Nanobody design against a bacterial SCP2 domain-containing protein

The target is a bacterial SCP2 domain-containing protein: MEFTALLSFLVSIFDGAAKTNENFKKFLMGHECAIVIKTKDNKLGKRFIFKGGQFSADDALSDFDAAMVWSDETTAFNGMKDGEEGIKRALQNHFVSIDGKVHDFTWFGAVLKFCTT

The starting nanobody, numbered sequentially along its chain, is: EVKLVESGGGLVQPGGSLRLSCAASGFPRNFAYQGWYRQTPGKQRDLVADITWPSGRRYGDSVKGRFTISRDNTKNTVYLQMNSLKPEDTAVYYCARVNFMTTTWHFYWGQGTQVTVSS

The predicted pose of the binder on its target:
């Protein structure tokens, strides 16, 4: 329940920043990728698409450069609500895994930091 | 003590209108995110509409053109104007707010207000 609200929140924050924040628009021009955040059972998730200095999102859970794959919905929310430190703890405890390109995952961390700090 | 209090729900006929209010007490007037979600039994809460700082707005596909989200900063209150209501809009409506503090996103939810669209 809270995980889907968190994903909707992230879409709205990135969408708003991409439309109204000139420094974020410049930042987006520097890299292109598709990032998926999902649960292991593929029941819940979102794909975040960064291309041509633009942001969009859809419900596809495949065709990504990197994915955050969470054990379950509750674990995903509890980890992600604490930002970088929450995700770090979840990785250490094996509550989340990263599938795909480390560079794109690291860049996505910078996106999160830009829009939520 | 921080609180979000929803009001304005009720019973209305199809085609009718309602205005929901979400009053935030104990919060600073600035915000990162405020929004409305709705939930029917056995389902996840779905986005209805939200506002992001400074002026971003998003609407769920099923409510675009019928619902309008707005904010009164002097009252620290967010509104949802719901027009042309349909039976499918029947749900508990929840107000949500996120404030960023240090490294943690602080998600807050109200207790919900019931909206019932029925003849």
């Amino acid at each position: 329940m809270e995980f889907t609200a968190l994903l909707s929140f992230l879409v709205s924050i990135f969408d708003g920043a991409a439309k109204t924040n000139e420094n974020f628009k410049k930042f987006l021009m520097g890299h292109e990728c598709a990032i998926v955040i999902k649960t292991k059972d593929n029941k819940l998730g979102k794909r975040f698409i960064f291309k041509g200095g633009q942001f969009s999102a859809d419900d596809a859970l495949s065709d990504f450069d990197a994915a955050m794959v969470w054990s379950d919905e509750t674990t995903a929310f509890n980890g992600m609500k604490d930002g970088e430190e929450g995700i770090k703890r979840a990785l250490q405890n094996h509550f989340v895994s990263i599938d795909g390109k480390v560079h794109d995952f690291t860049w996505f961390g910078a996106v999160l930091k830009f829009c939520t700090t | 003590e921080v609180k979000l209090v929803e009001s304005g729900g009720g019973l209305v006929q199809p085609g009718g209108s309602l205005r929901l209010s979400c009053a935030a007490s104990g919060f600073p007037r600035n915000f990162a995110y405020q929004g409305w979600y709705r939930q029917t039994p056995g389902k996840q809460r779905d986005l209805v509409a939200d506002i992001t700082w400074p002026s971003g707005r998003r609407y769920g596909d099923s409510v675009k053109g019928r619902f309008t989200i707005s904010r009164d900063n002097t009252k620290n209150t967010v509104y949802l104007q719901m027009n042309s209501l349909k039976p499918e809009d029947t749900a508990v409506y929840y107000c949500a707010r996120v404030n960023f503090m240090t490294t943690t996103w602080h998600f807050y939810w109200g207790q919900g207000t019931q909206v019932t669209v029925s003849s």

Every structure and binding outcome here is a computed prediction, not a measurement.

The first design makes the mutation Thr52Leu in CDR2, where threonine lies against target Ser12 and Ile13. Predicted affinity is higher, and this design becomes the parent. Leu52 touches only Ile13, while binder Ser55 and Gln44 gain hydrogen bonds to the backbone of target Gly16 and Thr4, respectively. A nonpolar leucine probably suits Ile13 better than threonine does.

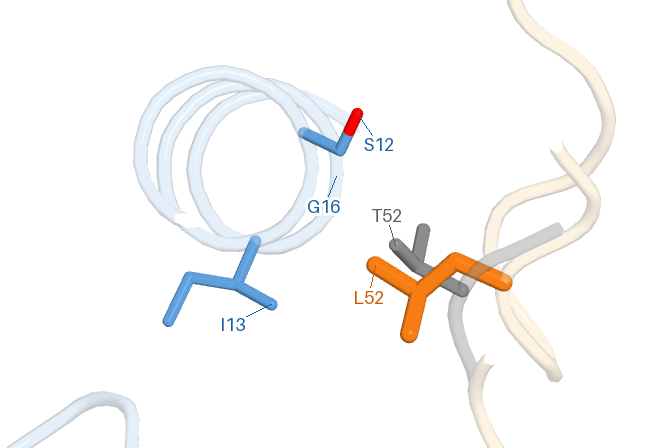
Thr52Leu, with the old side chain in gray, the new one in orange and target Ser12, Ile13 and Gly16 in blue. Each close-up shows one of several predicted models, with close polar atoms joined by dashes; the text counts only contacts that most of the models share.

Val98Ile and Trp105Ile come together in CDR3. Val98 touches target Phe9, while Trp105 spans target Leu6, Leu10, Met80, Lys81 and Thr116 and shares a backbone hydrogen bond with Lys81. The pair gives higher predicted affinity, and both mutations are carried forward. Ile98 stays on Phe9, and Ile105 joins it there, retaining only Lys81 and its hydrogen bond from the tryptophan's contacts. Binder Phe107 trades target Phe9 for Ala5. Two isoleucines may fit around the Phe9 ring better, but neither can be credited alone.

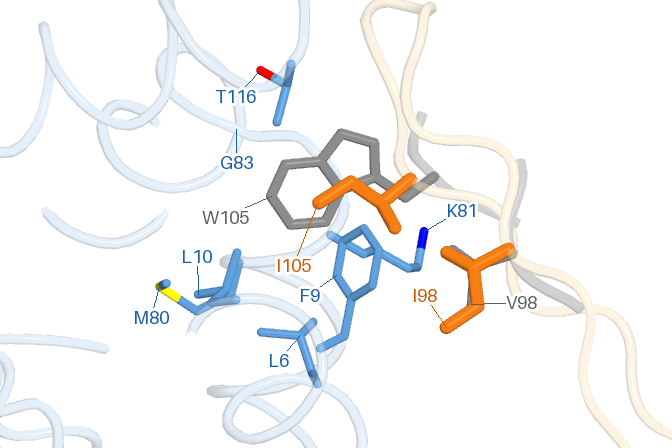
Trp105Ile and Val98Ile with target Leu6, Phe9, Leu10, Met80, Lys81 and Thr116.

The next design combines Phe100Ala and Thr103Gly in CDR3. Phe100 rests on target Phe9 and Ile13, whereas Thr103 only grazes target Lys81, Asp82 and Gly83. Predicted affinity is much lower, so the parent stays. Ala100 touches target Phe9 and Thr116 but misses Ile13, Gly103 forms a backbone hydrogen bond with Thr116, and binder Gln44 loses target Met1 and Thr4. Removing a ring from the hydrophobic patch is a plausible cause, although this design does not isolate it.

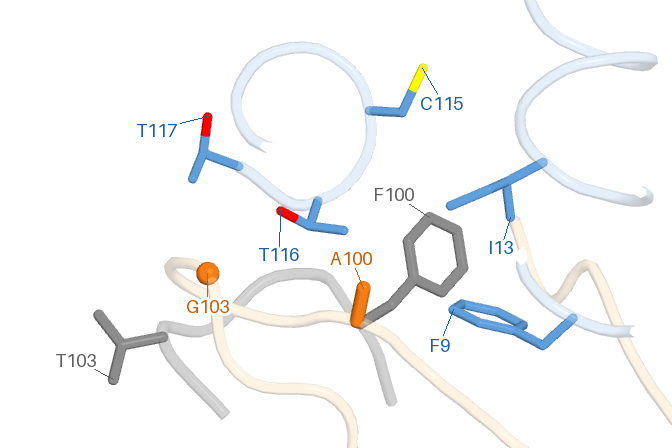
Phe100Ala and Thr103Gly near target Phe9, Ile13 and Thr116.

Tyr33Phe removes the hydroxyl from a CDR1 residue that touches target Phe9, and Ile105Val shortens a side chain lying against target Phe9 and Lys81. Together they leave predicted affinity far lower, and neither is kept. The nanobody cannot be placed reliably, so no new contacts explain the cost of such conservative changes.

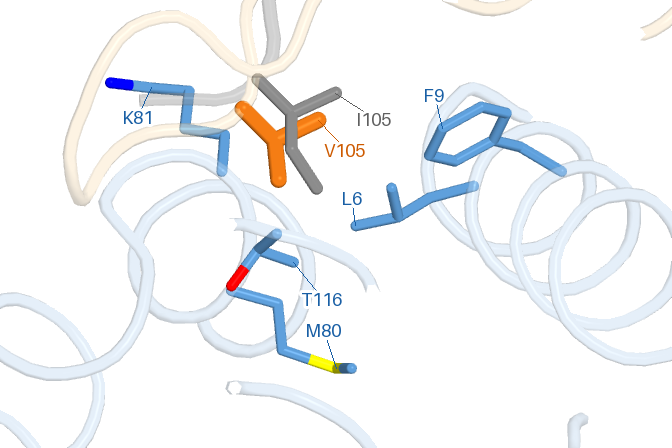
Ile105Val beside target Leu6, Phe9, Met80, Lys81 and Thr116.

Tyr33Ile and Leu52Asp replace the residues that meet target Phe9 and Ile13, respectively. This design has much lower predicted affinity than the parent and is dropped. Its binding geometry is uncertain. Aspartate beside Ile13 could bury an unpaired charge, and losing the ring at position 33 may also matter.

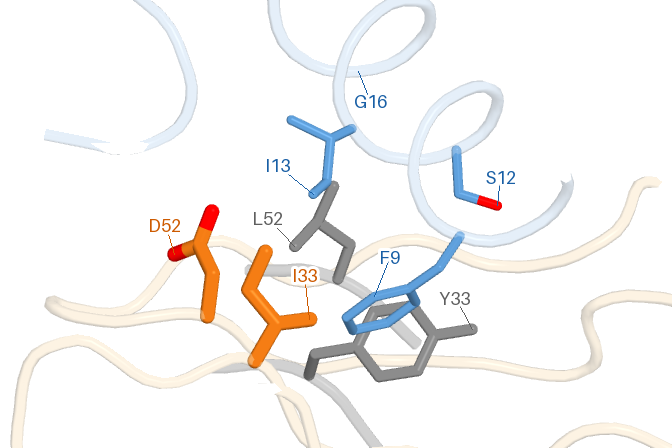
Tyr33Ile and Leu52Asp with target Phe9, Ser12, Ile13 and Gly16.

Arg58Gly comes with Phe107Asp. In CDR2, Arg58 hydrogen bonds to target Ser12 and forms a salt bridge with target Asp15; in CDR3, Phe107 covers target Ala5, Leu6 and Phe77. Predicted affinity falls far below the parent's, and both are discarded. No clear binding arrangement emerges. Glycine probably forfeits the salt bridge, while aspartate would bring charge to a nonpolar surface.

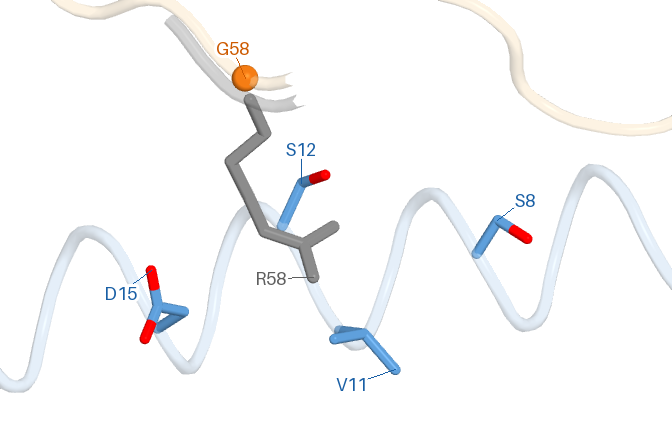
Arg58Gly, overlaid on the parent's pose, with target Ser12 and Asp15.

Tyr33Val, made alone, swaps the tyrosine on target Phe9 for a small branched residue. Predicted affinity is far lower, and tyrosine stays. The modelled complex is not dependable, but the loss belongs to this position. Valine may be too short to reach Phe9; whether the hydroxyl also matters remains open, since Tyr33Phe came with another mutation.

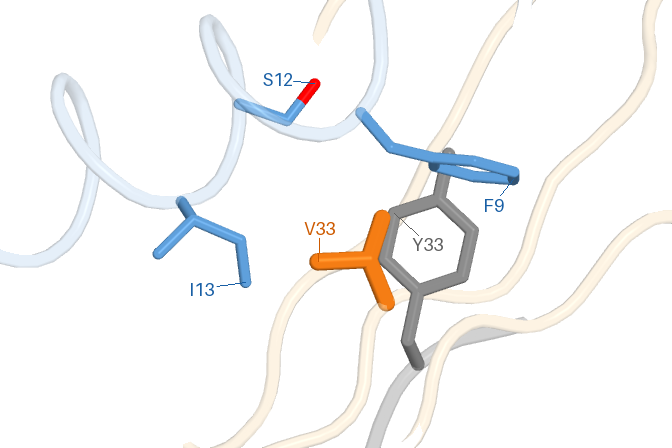
Tyr33Val next to target Phe9, Ser12 and Ile13.

Arg58Tyr and Ile98Leu change the arginine facing target Ser12 and Asp15 and an isoleucine on target Phe9. The result is much lower predicted affinity, leaving the parent in place. The new contacts are unresolved. Tyrosine cannot supply the positive charge, and leucine's different branching may fit Phe9 less well.

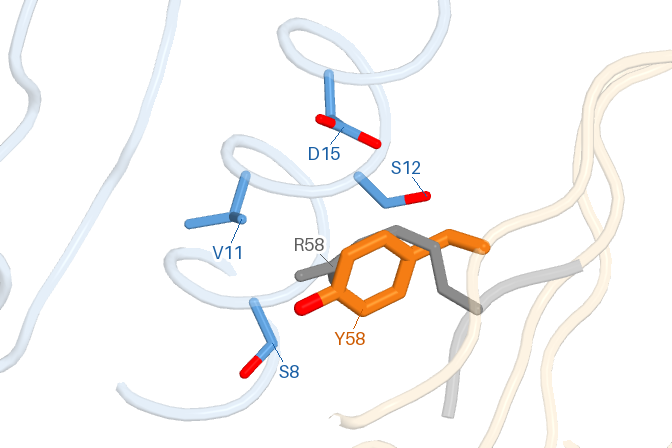
Arg58Tyr with target Ser8, Val11, Ser12 and Asp15.

Leu52Ile and Phe100Met alter two residues touching target Ile13, with Phe100 also meeting target Phe9. Far lower predicted affinity rules the pair out. Without a trustworthy structure the cause is unclear, but both replacements are nonpolar, suggesting that shape matters as well as hydrophobicity.

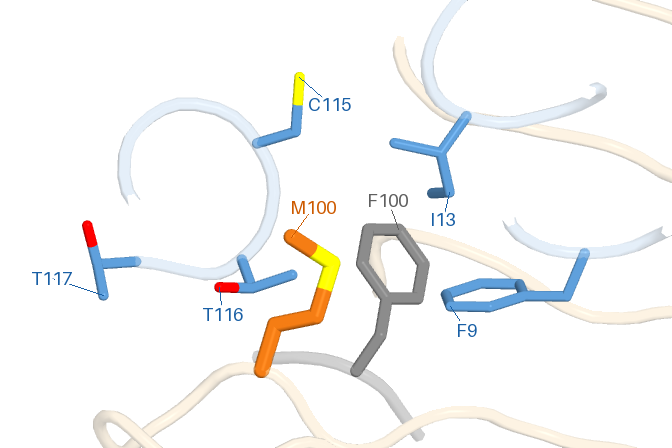
Phe100Met near target Phe9, Ile13 and Thr116.

Met101Glu and Thr102Gly change CDR3 residues that brush target Thr116, with Met101 also near the terminal Thr117. Predicted affinity is essentially unchanged, and the parent is retained. Glu101 finds no consistent partner and Gly102 still skims Thr116, while binder Phe100 gains Thr116 and binder Ile105 gains target Leu6. The original side chains probably contribute little.

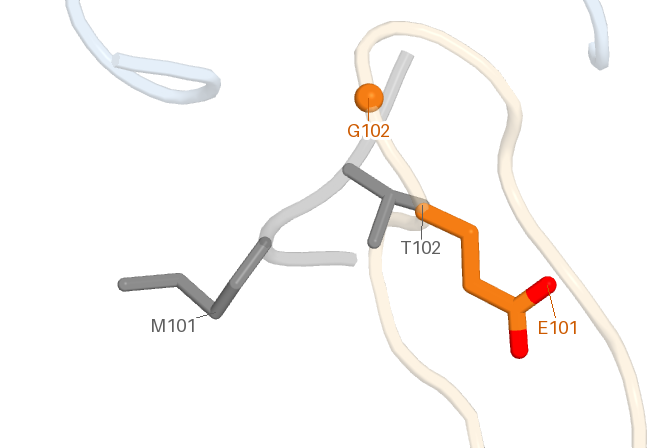
Met101Glu and Thr102Gly, with the parent overlaid on the new pose and no target residue close enough to draw.

Ser55Phe enlarges a CDR2 residue resting on target Gly16, and Phe107His replaces the ring over target Ala5, Leu6 and Phe77. Predicted affinity is much lower, and neither mutation survives. The binder's placement is doubtful. Phenylalanine may crowd the helix at Gly16, or histidine may be too polar for its patch.

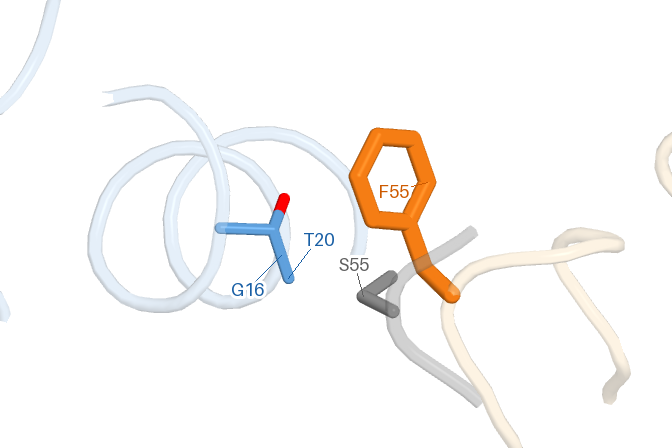
Ser55Phe, overlaid on the parent's pose, with target Gly16 and Thr20.

Ile105Tyr and Phe107Ile put a ring where isoleucine meets target Phe9 and Lys81 and remove the one on target Ala5, Leu6 and Phe77. The design is set aside with far lower predicted affinity. Its interface cannot be read reliably, but aromatic and branched side chains seem not to be interchangeable between these sites.

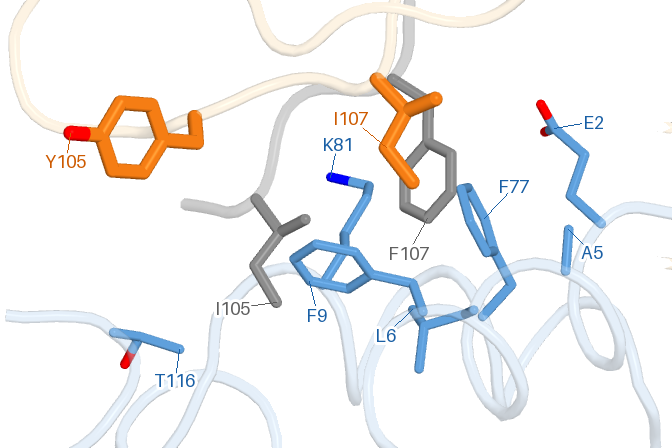
Ile105Tyr and Phe107Ile, overlaid on the parent's pose, with target Ala5, Leu6, Phe9, Phe77 and Lys81.

Arg58Asn and Phe100Ala shorten the side chain reaching target Ser12 and Asp15 and the one covering target Phe9 and Ile13. Predicted affinity is much lower, so the parent stands. Asn58 keeps a hydrogen bond to Ser12 but has no salt bridge, and Ala100 makes no lasting contact. Binder Gln44 also loses its hydrogen bonds to target Thr4. Either mutation could account for the decline.

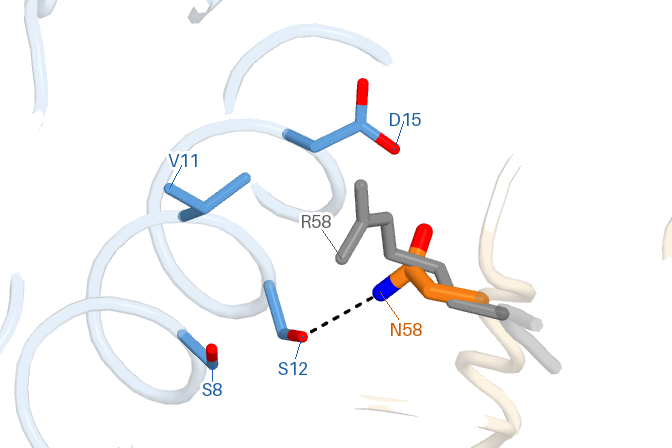
Arg58Asn beside target Ser12 and Asp15.

Arg58Asn is then made alone, replacing the partner of target Ser12 and Asp15 while Phe100 remains. This too gives far lower predicted affinity, and arginine is kept. Asn58 scarcely reaches either target residue. A long, positively charged side chain is probably needed, consistent with every replacement tried here.

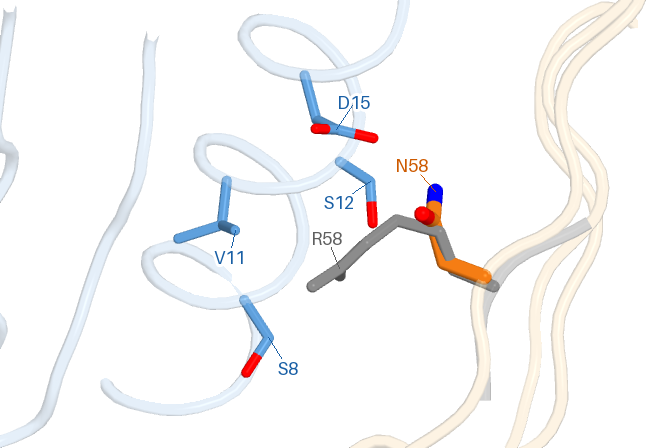
Arg58Asn with target Ser8, Val11, Ser12 and Asp15.

Phe107Trp enlarges the ring lying on target Ala5, Leu6 and Phe77. Much lower predicted affinity follows, and phenylalanine stays. There is no reliable complex to inspect, but tryptophan may be too bulky. Together with the paired aspartate, histidine and isoleucine mutations, this suggests a site closely matched to phenylalanine.

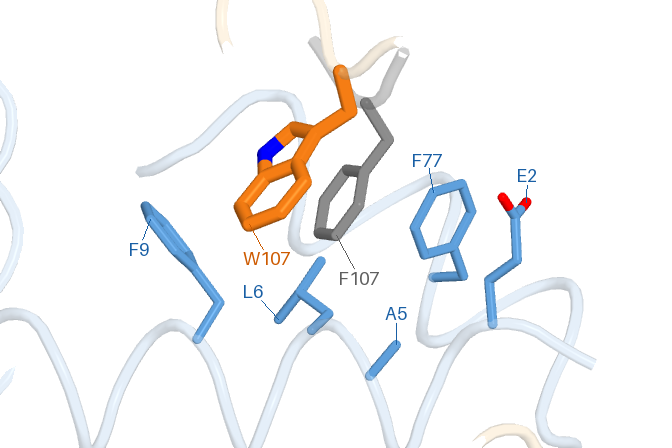
Phe107Trp, overlaid on the parent's pose, with target Ala5, Leu6 and Phe77.

Met101Ala and Thr103Gly trim two lightly engaged residues, Met101 near target Thr116 and Thr117, and Thr103 near target Lys81, Asp82 and Gly83. Predicted affinity is higher, and both are carried forward. Ala101 remains peripheral, while Gly103 forms a backbone hydrogen bond with Thr116. Binder Phe100 and Ile105 also gain Thr116, although binder Thr104 loses a hydrogen bond to Asp82. Glycine's flexibility may let the loop settle against the target's C-terminal end, but neither mutation is isolated. The same backbone bond appears when Thr103Gly accompanies Phe100Ala, pointing to the missing ring as that design's likely problem.

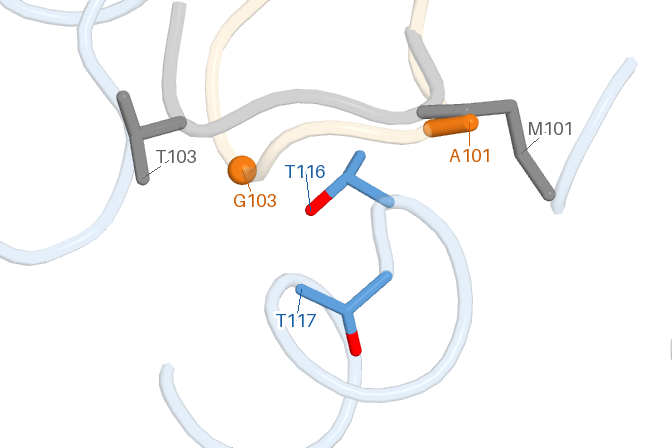
Thr103Gly and Met101Ala near target Thr116 and Thr117.

The best design carries Thr52Leu, Val98Ile, Met101Ala, Thr103Gly and Trp105Ile, with a confidently modelled interface and far higher predicted affinity than the starting nanobody. Its sequence is: EVKLVESGGGLVQPGGSLRLSCAASGFPRNFAYQGWYRQTPGKQRDLVADILWPSGRRYGDSVKGRFTISRDNTKNTVYLQMNSLKPEDTAVYYCARINFATGTIHFYWGQGTQVTVSS

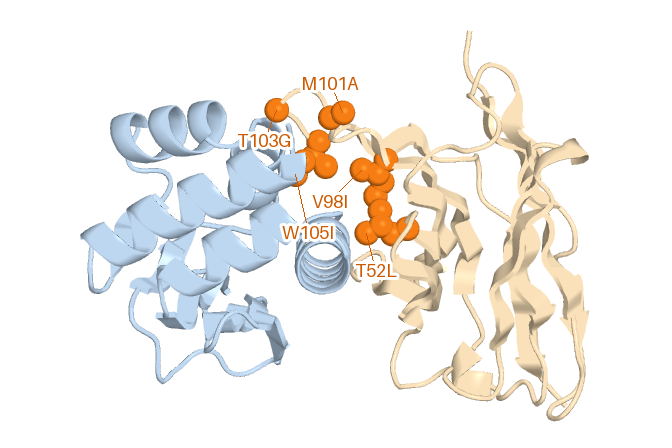
The final complex, with the target in pale blue, the binder in pale orange and side chains that differ from the start as orange spheres.

The predictions favor a close nonpolar fit around target Phe9 and Ile13, supplied by binder rings at Tyr33 and Phe100 and aliphatic side chains at Leu52, Ile98 and Ile105. Binder Phe107 suits the neighboring patch of target Ala5, Leu6 and Phe77. At the polar edge, they favor binder Arg58 for target Asp15 and Ser12. Binder Asp50 also hydrogen bonds to Ser12, and framework Gln44 to target Thr4 and Glu73, though neither is tested by mutation. In CDR3, small residues at 101 and 103 are favored together, with loop backbone hydrogen bonds to target Lys81 and Thr116.

The clearest things to avoid are a small residue at binder position 33, a short neutral one at 58 and a larger ring at 107. Paired mutations also argue against removing the Phe100 ring, placing charge on the nonpolar patches, or assuming that a conservative swap near target Phe9 and Ile13 will preserve predicted affinity.